The target is DNA ligase from Daejeonella sp., possibly a single domain of it: MEGKTFLFTGTLTLFTRDEAEEIVEKNGGRNISGVSKNLNYLVVGEKAGSKLKKAKEIGTITIINEEEFMKLVN

The starting antibody Fv, with its heavy (H:) and light (L:) chains each numbered sequentially: VH: QVQLVQSGAEVVKPGASVKVSCKASGYAFENFRLHWVRQAPGQGLEWIGSIFPLSGKTNYAQKFQGRATLTVDTSISTAYMELSRLRSDDTAVYYCTRPGMSPGPPMAVWGKGTTVTVSS VL: DIVMTQTPLSLSVTPGQPASISCKSSQSLLENNAELFFSWYLQKPGQSPQSLIYKVSNRASGVPDRFSGSGSGTDFTLKISRVEAEDVGVYYCGQATPEGGTFGSGTKVEIK

Predicted structure:
């Protein structure tokens, strides 16, 4: 996950947003503030909205759920 | 397999403190919140607090604020709950518990409990 | 802190008959998506608690489909469509968010 960029959207059930962002940083990733071509992973929690739509439109962003994120970080 | 192994039974005097341990195995310890829950004899479940091991950030039920202290030692994958100024009504079984994967239960994996008896 | 009120406090059921347990929260769980953290637990005699239902209506792994959860806002219900001998124990509703937790007082279910 070294050098990969992450953004969280929707409600996470395992973590606060800050905790999830800490996990990203601990594992060598970077958190970014918006959906763009610079985004590698969009992590989608419950009741996600417009950021998910934008990520699908861009087409280069890997969209994963909270469980898939946890598998990525062990 | 995910396991939470708790320390053994304790008998302590009123006014003293007790420290219960919860050793985790089978998962990335730093990435899962741990909750502490107690159950007095013949009574229901009572939430004490939680800790997120990566940050060490804690949250406590109002009743336990100032008496309970949750800590971790990530080098040995172990969480601790310390309760001070013990009273007889602190006699209980104390559990540690961890959430499941998302989507999953917020308290999916439970330790077997540690009996703390406060006796004069 | 949120208070969870369970009814009934005890329930005696003939095997094969349905059972229903109510949980009412002192605050609406619609705020801040708090329903996502609402769960039901079962504690069988002599055991640690076990998760039964999470996110209001999702069964935990290994839980039979005779268990179902429903509700919204302040009112939540656990139903057992046909009670079996292995379902004996104390049922707790609860909420466990990252910032806090609470449990209902429990409902003891016995076989008649």
């Amino acid at each position: 996950m070294e050098g990969k960029t992450f953004l969280f959207t929707g409600t996470l059930t395992l973590f606060t947003r800050d905790e999830a962002e800490e996990i990203v940083e601990k594992n060598g990733g970077r958190n970014i503030s918006g959906v763009s071509k610079n985004l590698n992973y969009l992590v989608v929690g419950e009741k996600a909205g417009s950021k998910l739509k934008k990520a699908k439109e861009i087409g280069t962003i890997t969209i994963i759920n909270e469980e898939e994120f946890m598998k990525l970080v062990n | 397999q995910v396991q939470l192994v708790q320390s053994g039974a304790e008998v302590v005097k009123p006014g003293a403190s007790v420290k219960v341990s919860c050793k985790a195995s089978g998962y990335a310890f730093e990435n899962f919140r741990l909750h502490w829950v107690r159950q007095a004899p013949g009574q229901g479940l009572e939430w004490i607090g939680s800790i997120f091991p990566l940050s060490g950030k804690t949250n406590y039920a109002q009743k336990f604020q100032g008496r309970a202290t949750l800590t971790v030692d990530t080098s040995i994958s172990t969480a601790y709950m310390e309760l001070s100024r013990l009273r007889s009504d602190d006699t209980a079984v104390y559990y540690c518990t961890r959430p499941g994967m998302s989507p999953g239960p917020p308290m999916a994996v439970w330790g077997k409990g540690t009996t703390v008896t406060v006796s004069s | 802190d949120i208070v969870m009120t369970q009814t009934p406090l005890s329930l005696s059921v003939t095997p094969g008959q349905p059972a229903s347990i109510s949980c009412k929260s002192s605050q609406s769980l619609l705020e801040n998506n708090a329903e996502l953290f609402f769960s039901w637990y079962l504690q069988k005699p002599g055991q640690s608690p076990q998760s039964l239902i999470y996110k209001v209506s999702n069964r935990a792994s290994g839980v039979p489909d005779r268990f179902s959860g429903s509700g919204s806002g302040t009112d939540f219900t656990l139903k057992i469509s046909r009670v079996e001998a292995e379902d004996v124990g104390v049922y707790y509703c609860g909420q466990a968010t990252p910032e806090g937790g609470t449990f209902g007082s429990g409902t003891k279910v016995e076989i008649k």

Every structure and binding outcome described here is computed rather than measured.

## Round 1: L:Lys55 and L:Glu99

L:Lys55 to Arg changes a CDR-L2 residue that forms a salt bridge with target Glu46, and L:Glu99 to Leu changes a CDR-L3 residue that grazes target Thr16. The modelled interaction is about as strong as before, so the starting design remains the parent. Arginine keeps the bridge and leucine still only grazes Thr16, which suggests that either positive side chain can serve Glu46.

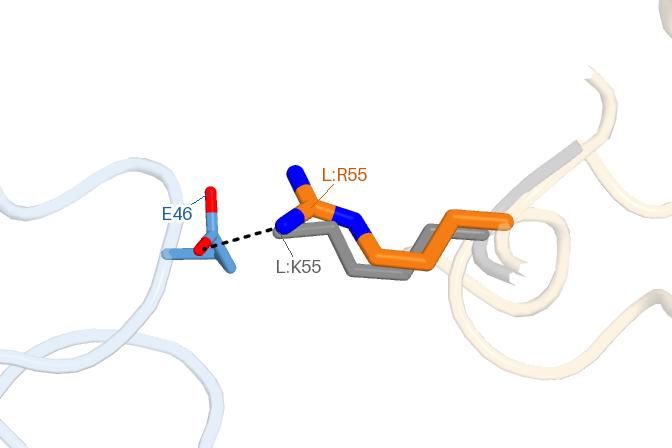
L:Lys55 to Arg beside target Glu46, with the old side chain gray, the new one orange and the target blue. In every panel, a dashed line is a polar contact in that particular model; the text goes by what most predictions agree on, which may be fewer bonds.

## Round 2: H:Arg33

H:Arg33 to Leu replaces the CDR-H1 residue that forms a salt bridge with target Glu19. The variant is a far poorer predicted binder and is dropped. It cannot be placed reliably on the target, probably because leucine offers the glutamate neither a positive charge nor a hydrogen bond.

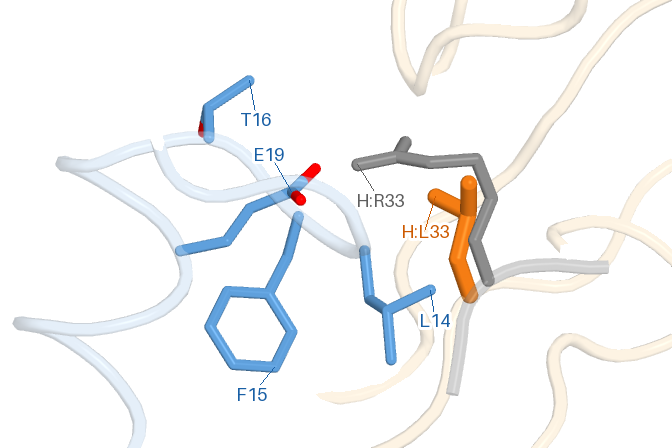
H:Arg33 to Leu with target Leu14, Phe15, Thr16 and Glu19.

## Round 3: H:Phe32 and L:Phe37

H:Phe32 to Tyr and L:Phe37 to Ser alter rings that rest against target Met70 and Thr13, respectively. The pair comes out far behind in the prediction, and the parent stays. No dependable binding position emerges. The tyrosine hydroxyl may fit badly beside methionine, or serine may leave a gap at Thr13, but the effects cannot be separated.

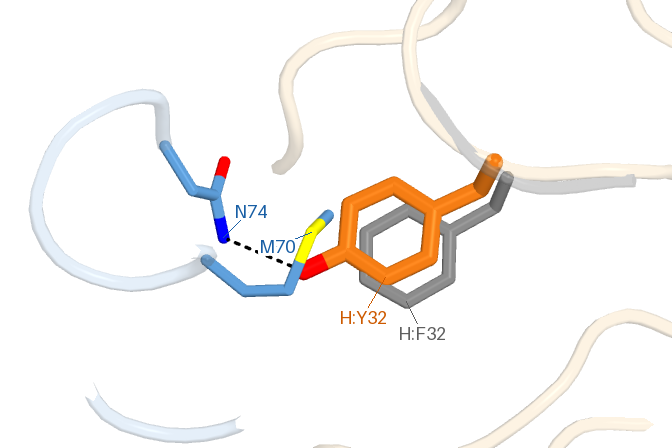
H:Phe32 to Tyr near target Met70 and Asn74.

## Round 4: H:Leu54 and H:Ser55

In CDR-H2, H:Leu54 to Thr comes with H:Ser55 to Asn. The leucine lies against Glu22, Ile23 and Lys26 on a target helix, while the serine just reaches Glu22. The modelled interaction gets much weaker, and neither substitution is kept. Threonine contacts Lys26 and hydrogen-bonds to it through the binder's backbone, and asparagine packs against and hydrogen-bonds to Glu22. These polar gains may fail to repay the lost hydrophobic contact with Ile23.

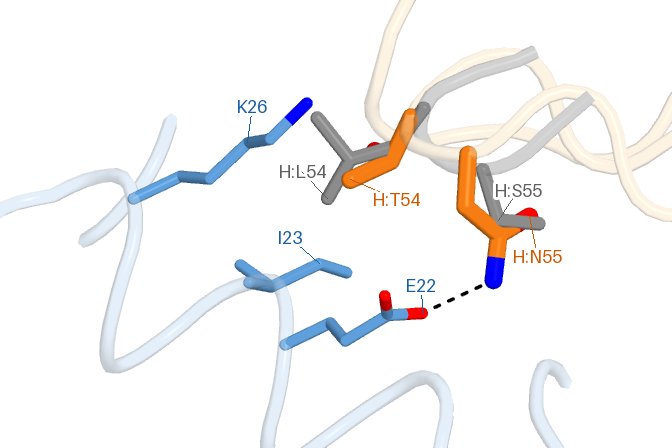
H:Leu54 to Thr and H:Ser55 to Asn facing target Glu22, Ile23 and Lys26.

## Round 5: H:Ala108

H:Ala108 to Arg changes a CDR-H3 residue with no lasting target contact. The prediction comes out about level, and the parent is retained. Although H:Pro103 gains contact with target Glu67, the arginine finds no steady partner, which may be why its charge matters little.

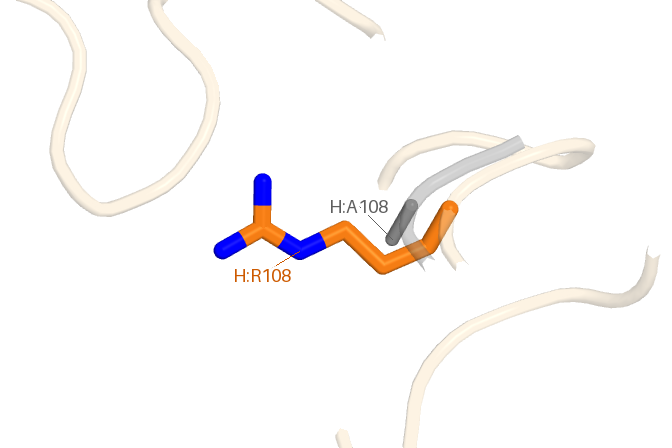
H:Ala108 to Arg, with no target residue close enough to draw.

## Round 6: H:Leu54 and L:Phe37

H:Leu54 to Ser shortens the side chain covering target Glu22, Ile23 and Lys26, and L:Phe37 to Leu removes the ring against target Thr13. Together they are expected to hurt badly and are discarded. The prediction settles on no trustworthy arrangement. Lost nonpolar packing is a plausible cause at either site.

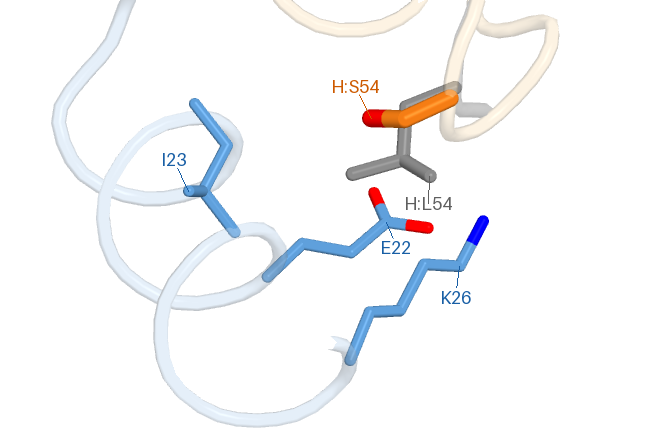
H:Leu54 to Ser beside target Glu22, Ile23 and Lys26.

## Round 7: L:Gly100

L:Gly100 to Ser adds a small side chain at a CDR-L3 position that has no consistent contact with the target. The variant is a better predicted binder and becomes the parent. The serine makes no steady contact either, though H:Asn31 now reaches target Val73. The contacts offer no direct explanation, but replacing a flexible glycine may steady the loop.

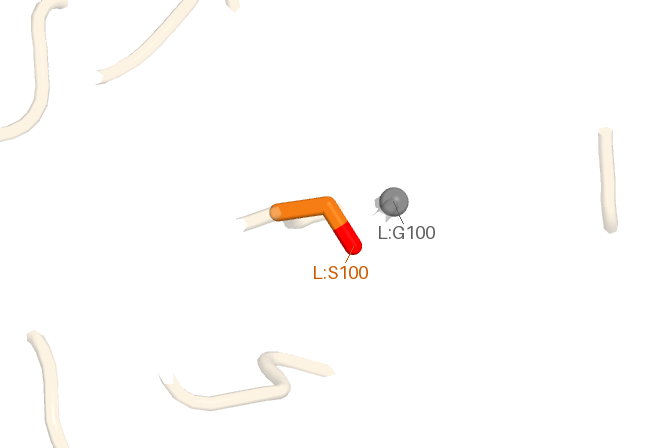
L:Gly100 to Ser, with no target residue near enough to show.

## Round 8: H:Ala108

H:Ala108 to Arg is now tried on the parent carrying L:Ser100, where the alanine still lacks a stable target contact. Predicted binding is essentially unchanged, so alanine stays. Arginine again engages nothing consistently, and L:Lys55 loses its contact with target Thr13. The position seems to lie outside the working interface.

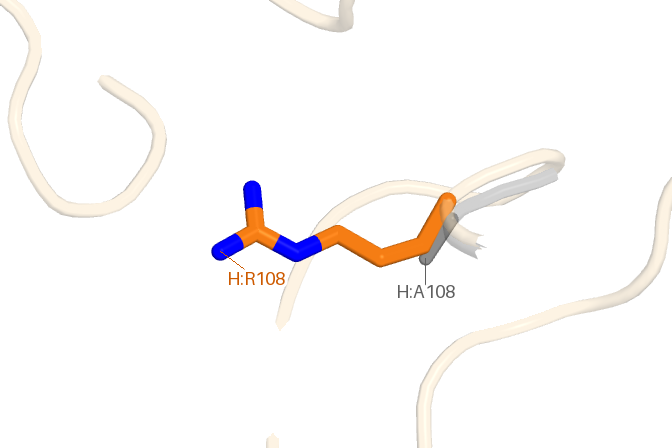
H:Ala108 to Arg, too far from the target for any of its residues to appear.

## Round 9: H:Tyr27 and L:Leu36

H:Tyr27 to Phe takes the hydroxyl off a residue touching target Asn74, and L:Leu36 to Met changes one lying against target Thr11, Thr13 and Glu46. The result is expected to be a much weaker binder and is set aside.

Methionine keeps the leucine's partners, but phenylalanine lets go of Asn74. Elsewhere, packing is gained at target Phe15 and Thr11, while H:Phe32 leaves Val73 and L:Lys55 leaves Thr13. Either the missing hydroxyl or methionine's greater flexibility could be responsible.

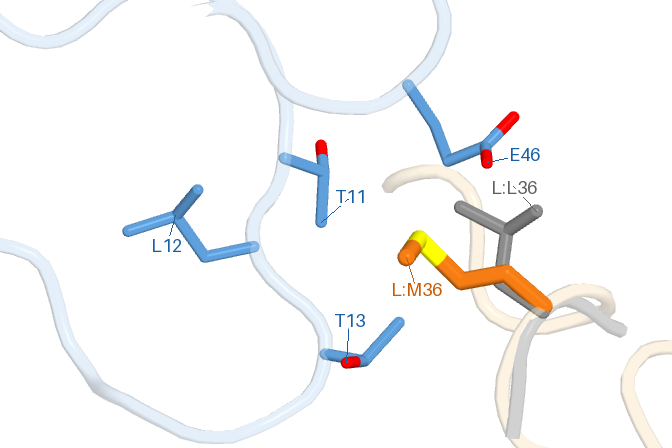
L:Leu36 to Met among target Thr11, Leu12, Thr13 and Glu46.

## Round 10: H:Leu54

H:Leu54 to Phe puts a ring where leucine meets target Glu22, Ile23 and Lys26. The modelled interaction gets weaker, and leucine is retained. The ring keeps Ile23 and Lys26 but loses Glu22, and the binder shifts. Among other changes, H:Asn31 trades its hold on target Ile23 and the Val73 backbone for contact with Met70. The ring is probably too bulky to sit here without displacing its neighbours.

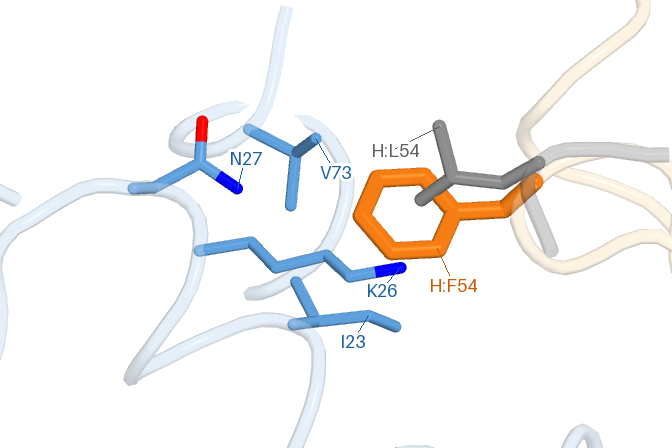
H:Leu54 to Phe near target Ile23, Lys26, Asn27 and Val73, with the old binder laid onto the new pose.

## Round 11: H:Asn31

H:Asn31 to Asp changes a CDR-H1 residue that contacts target Ile23 and Val73 and hydrogen-bonds to the Val73 backbone. It comes out far behind in the prediction and is not carried forward. No reliable complex is obtained. Aspartate has nearly the same shape, but its side chain cannot donate a hydrogen bond, and its charge is probably costly beside these nonpolar residues.

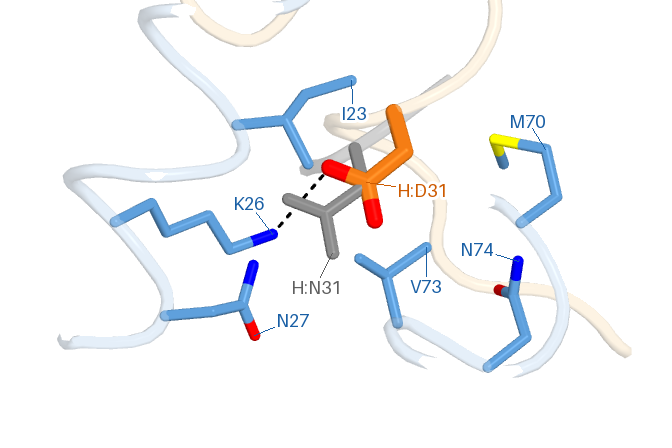
H:Asn31 to Asp with nearby target residues including Ile23, Met70 and Val73.

## Round 12: H:Pro105 and L:Asn33

H:Pro105 to Leu alters a CDR-H3 residue that brushes target Leu14, and L:Asn33 to Asp alters a CDR-L1 residue hydrogen-bonded to target Thr11. The modelled interaction gets stronger, and both substitutions enter the parent.

Aspartate keeps the Thr11 bond and adds packing and a salt bridge with target Lys47. Leucine still only brushes Leu14, but the neighbouring H:Gly104 backbone gains a hydrogen bond to target Thr13, which L:Lys55 no longer touches. The new charge pair, an adjustment of CDR-H3 once proline is gone, or both may account for the gain.

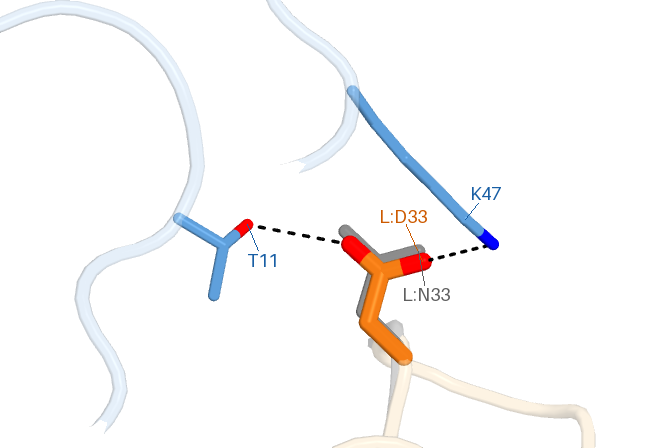
L:Asn33 to Asp beside target Thr11 and Lys47.

## Round 13: H:Arg33 and H:Phe52

H:Arg33 to Tyr replaces the salt-bridge partner of target Glu19, while H:Phe52 to Tyr modifies a ring resting on Glu19 and Ile23. This is a far poorer predicted binder, and the parent stands.

H:Tyr33 contacts target Phe15 and hydrogen-bonds to Glu19, while H:Tyr52 keeps Glu19 but loses Ile23. Other binder residues lose contacts with Phe15, Val73 and Asn74. Taken with round 2, this suggests that Glu19 needs a charged partner, although H:Tyr52 may share the blame.

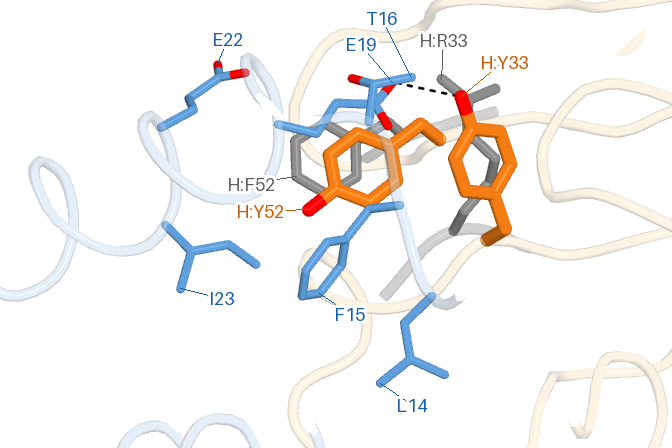
H:Arg33 to Tyr and H:Phe52 to Tyr around target Phe15, Glu19 and Ile23.

## Round 14: H:Ser102

H:Ser102 to Arg lengthens a CDR-H3 residue that, in this parent, only skims target Leu14. It is expected to make little difference and is not adopted. Arginine forms a salt bridge with target Glu67, but the cost of desolvating and ordering a long side chain may cancel the benefit.

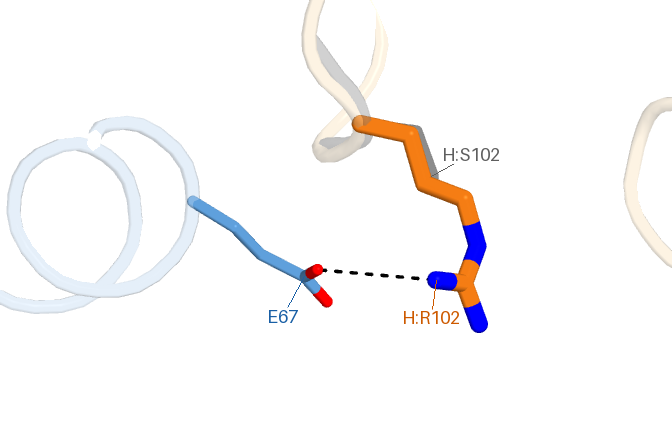
H:Ser102 to Arg with target Glu67.

## Round 15: H:Ser102

H:Ser102 to Val replaces the same serine at the edge of target Leu14. The substitution is expected to help and is kept. Valine makes only glancing contact with target Leu14, Glu67 and Met70. H:Pro99 gains packing against Leu14, and H:Ala28 gains packing and a backbone hydrogen bond with target Asn74. Meanwhile, H:Tyr27 and H:Arg98 release Asn74, and H:Phe32 leaves Val73. The branched side chain may act indirectly by shaping the loop.

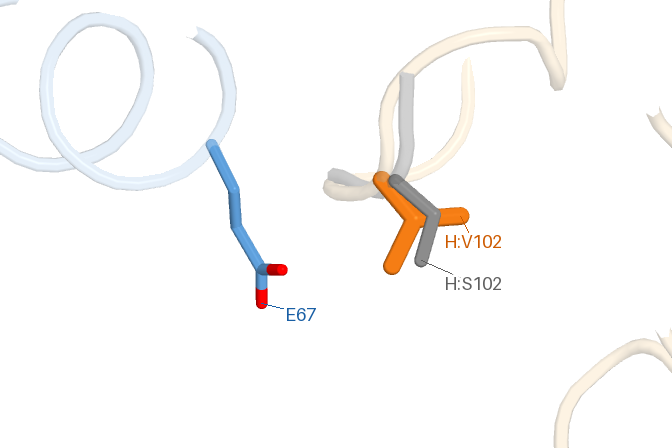
H:Ser102 to Val with target Glu67.

## What the predictions favor

The best design combines L:Gly100 to Ser, H:Pro105 to Leu, L:Asn33 to Asp and H:Ser102 to Val. Its interface is confidently modelled, and it is expected to be a far stronger binder than the starting design.

Its sequence is: VH: QVQLVQSGAEVVKPGASVKVSCKASGYAFENFRLHWVRQAPGQGLEWIGSIFPLSGKTNYAQKFQGRATLTVDTSISTAYMELSRLRSDDTAVYYCTRPGMVPGLPMAVWGKGTTVTVSS VL: DIVMTQTPLSLSVTPGQPASISCKSSQSLLENDAELFFSWYLQKPGQSPQSLIYKVSNRASGVPDRFSGSGSGTDFTLKISRVEAEDVGVYYCGQATPESGTFGSGTKVEIK

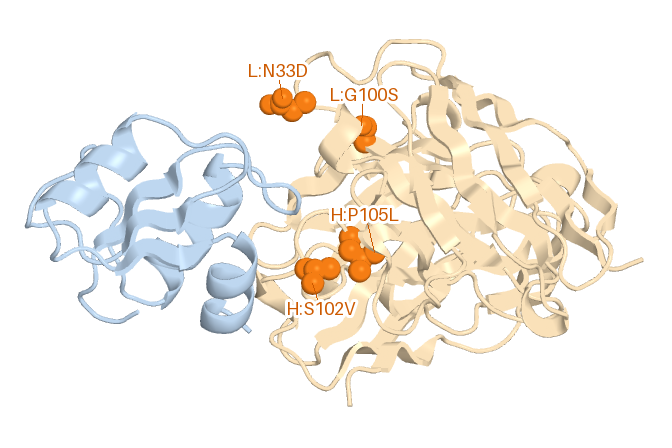
The final complex, with the target pale blue, the binder pale orange and side chains that differ from the start as orange spheres.

The predictions favor complementary charges: arginine at H:33 for target Glu19, lysine or arginine at L:55 for Glu46, and probably aspartate at L:33 for Lys47. Around target Ile23, they favor leucine at H:54 and the neutral amide of H:Asn31, which bonds to the Val73 backbone.

Nonpolar side chains carry much of the rest. H:Phe32 and H:Met101 cover target Met70, H:Phe52 covers Phe15 and Ile23, H:Pro99 and L:Pro98 meet Leu14, and L:Leu36 and L:Phe37 meet Thr13. Serine at L:100 and valine at H:102 are preferred despite little direct contact.

The predictions argue against removing the charge at H:33, placing aspartate at H:31 or enlarging H:54 to phenylalanine. Small polar residues at H:54 and changes to H:Tyr27, L:Leu36 or the interface phenylalanines also look risky, though that evidence comes only from paired substitutions. An added hydrogen bond or salt bridge does not ensure better predicted binding, especially when existing packing is lost.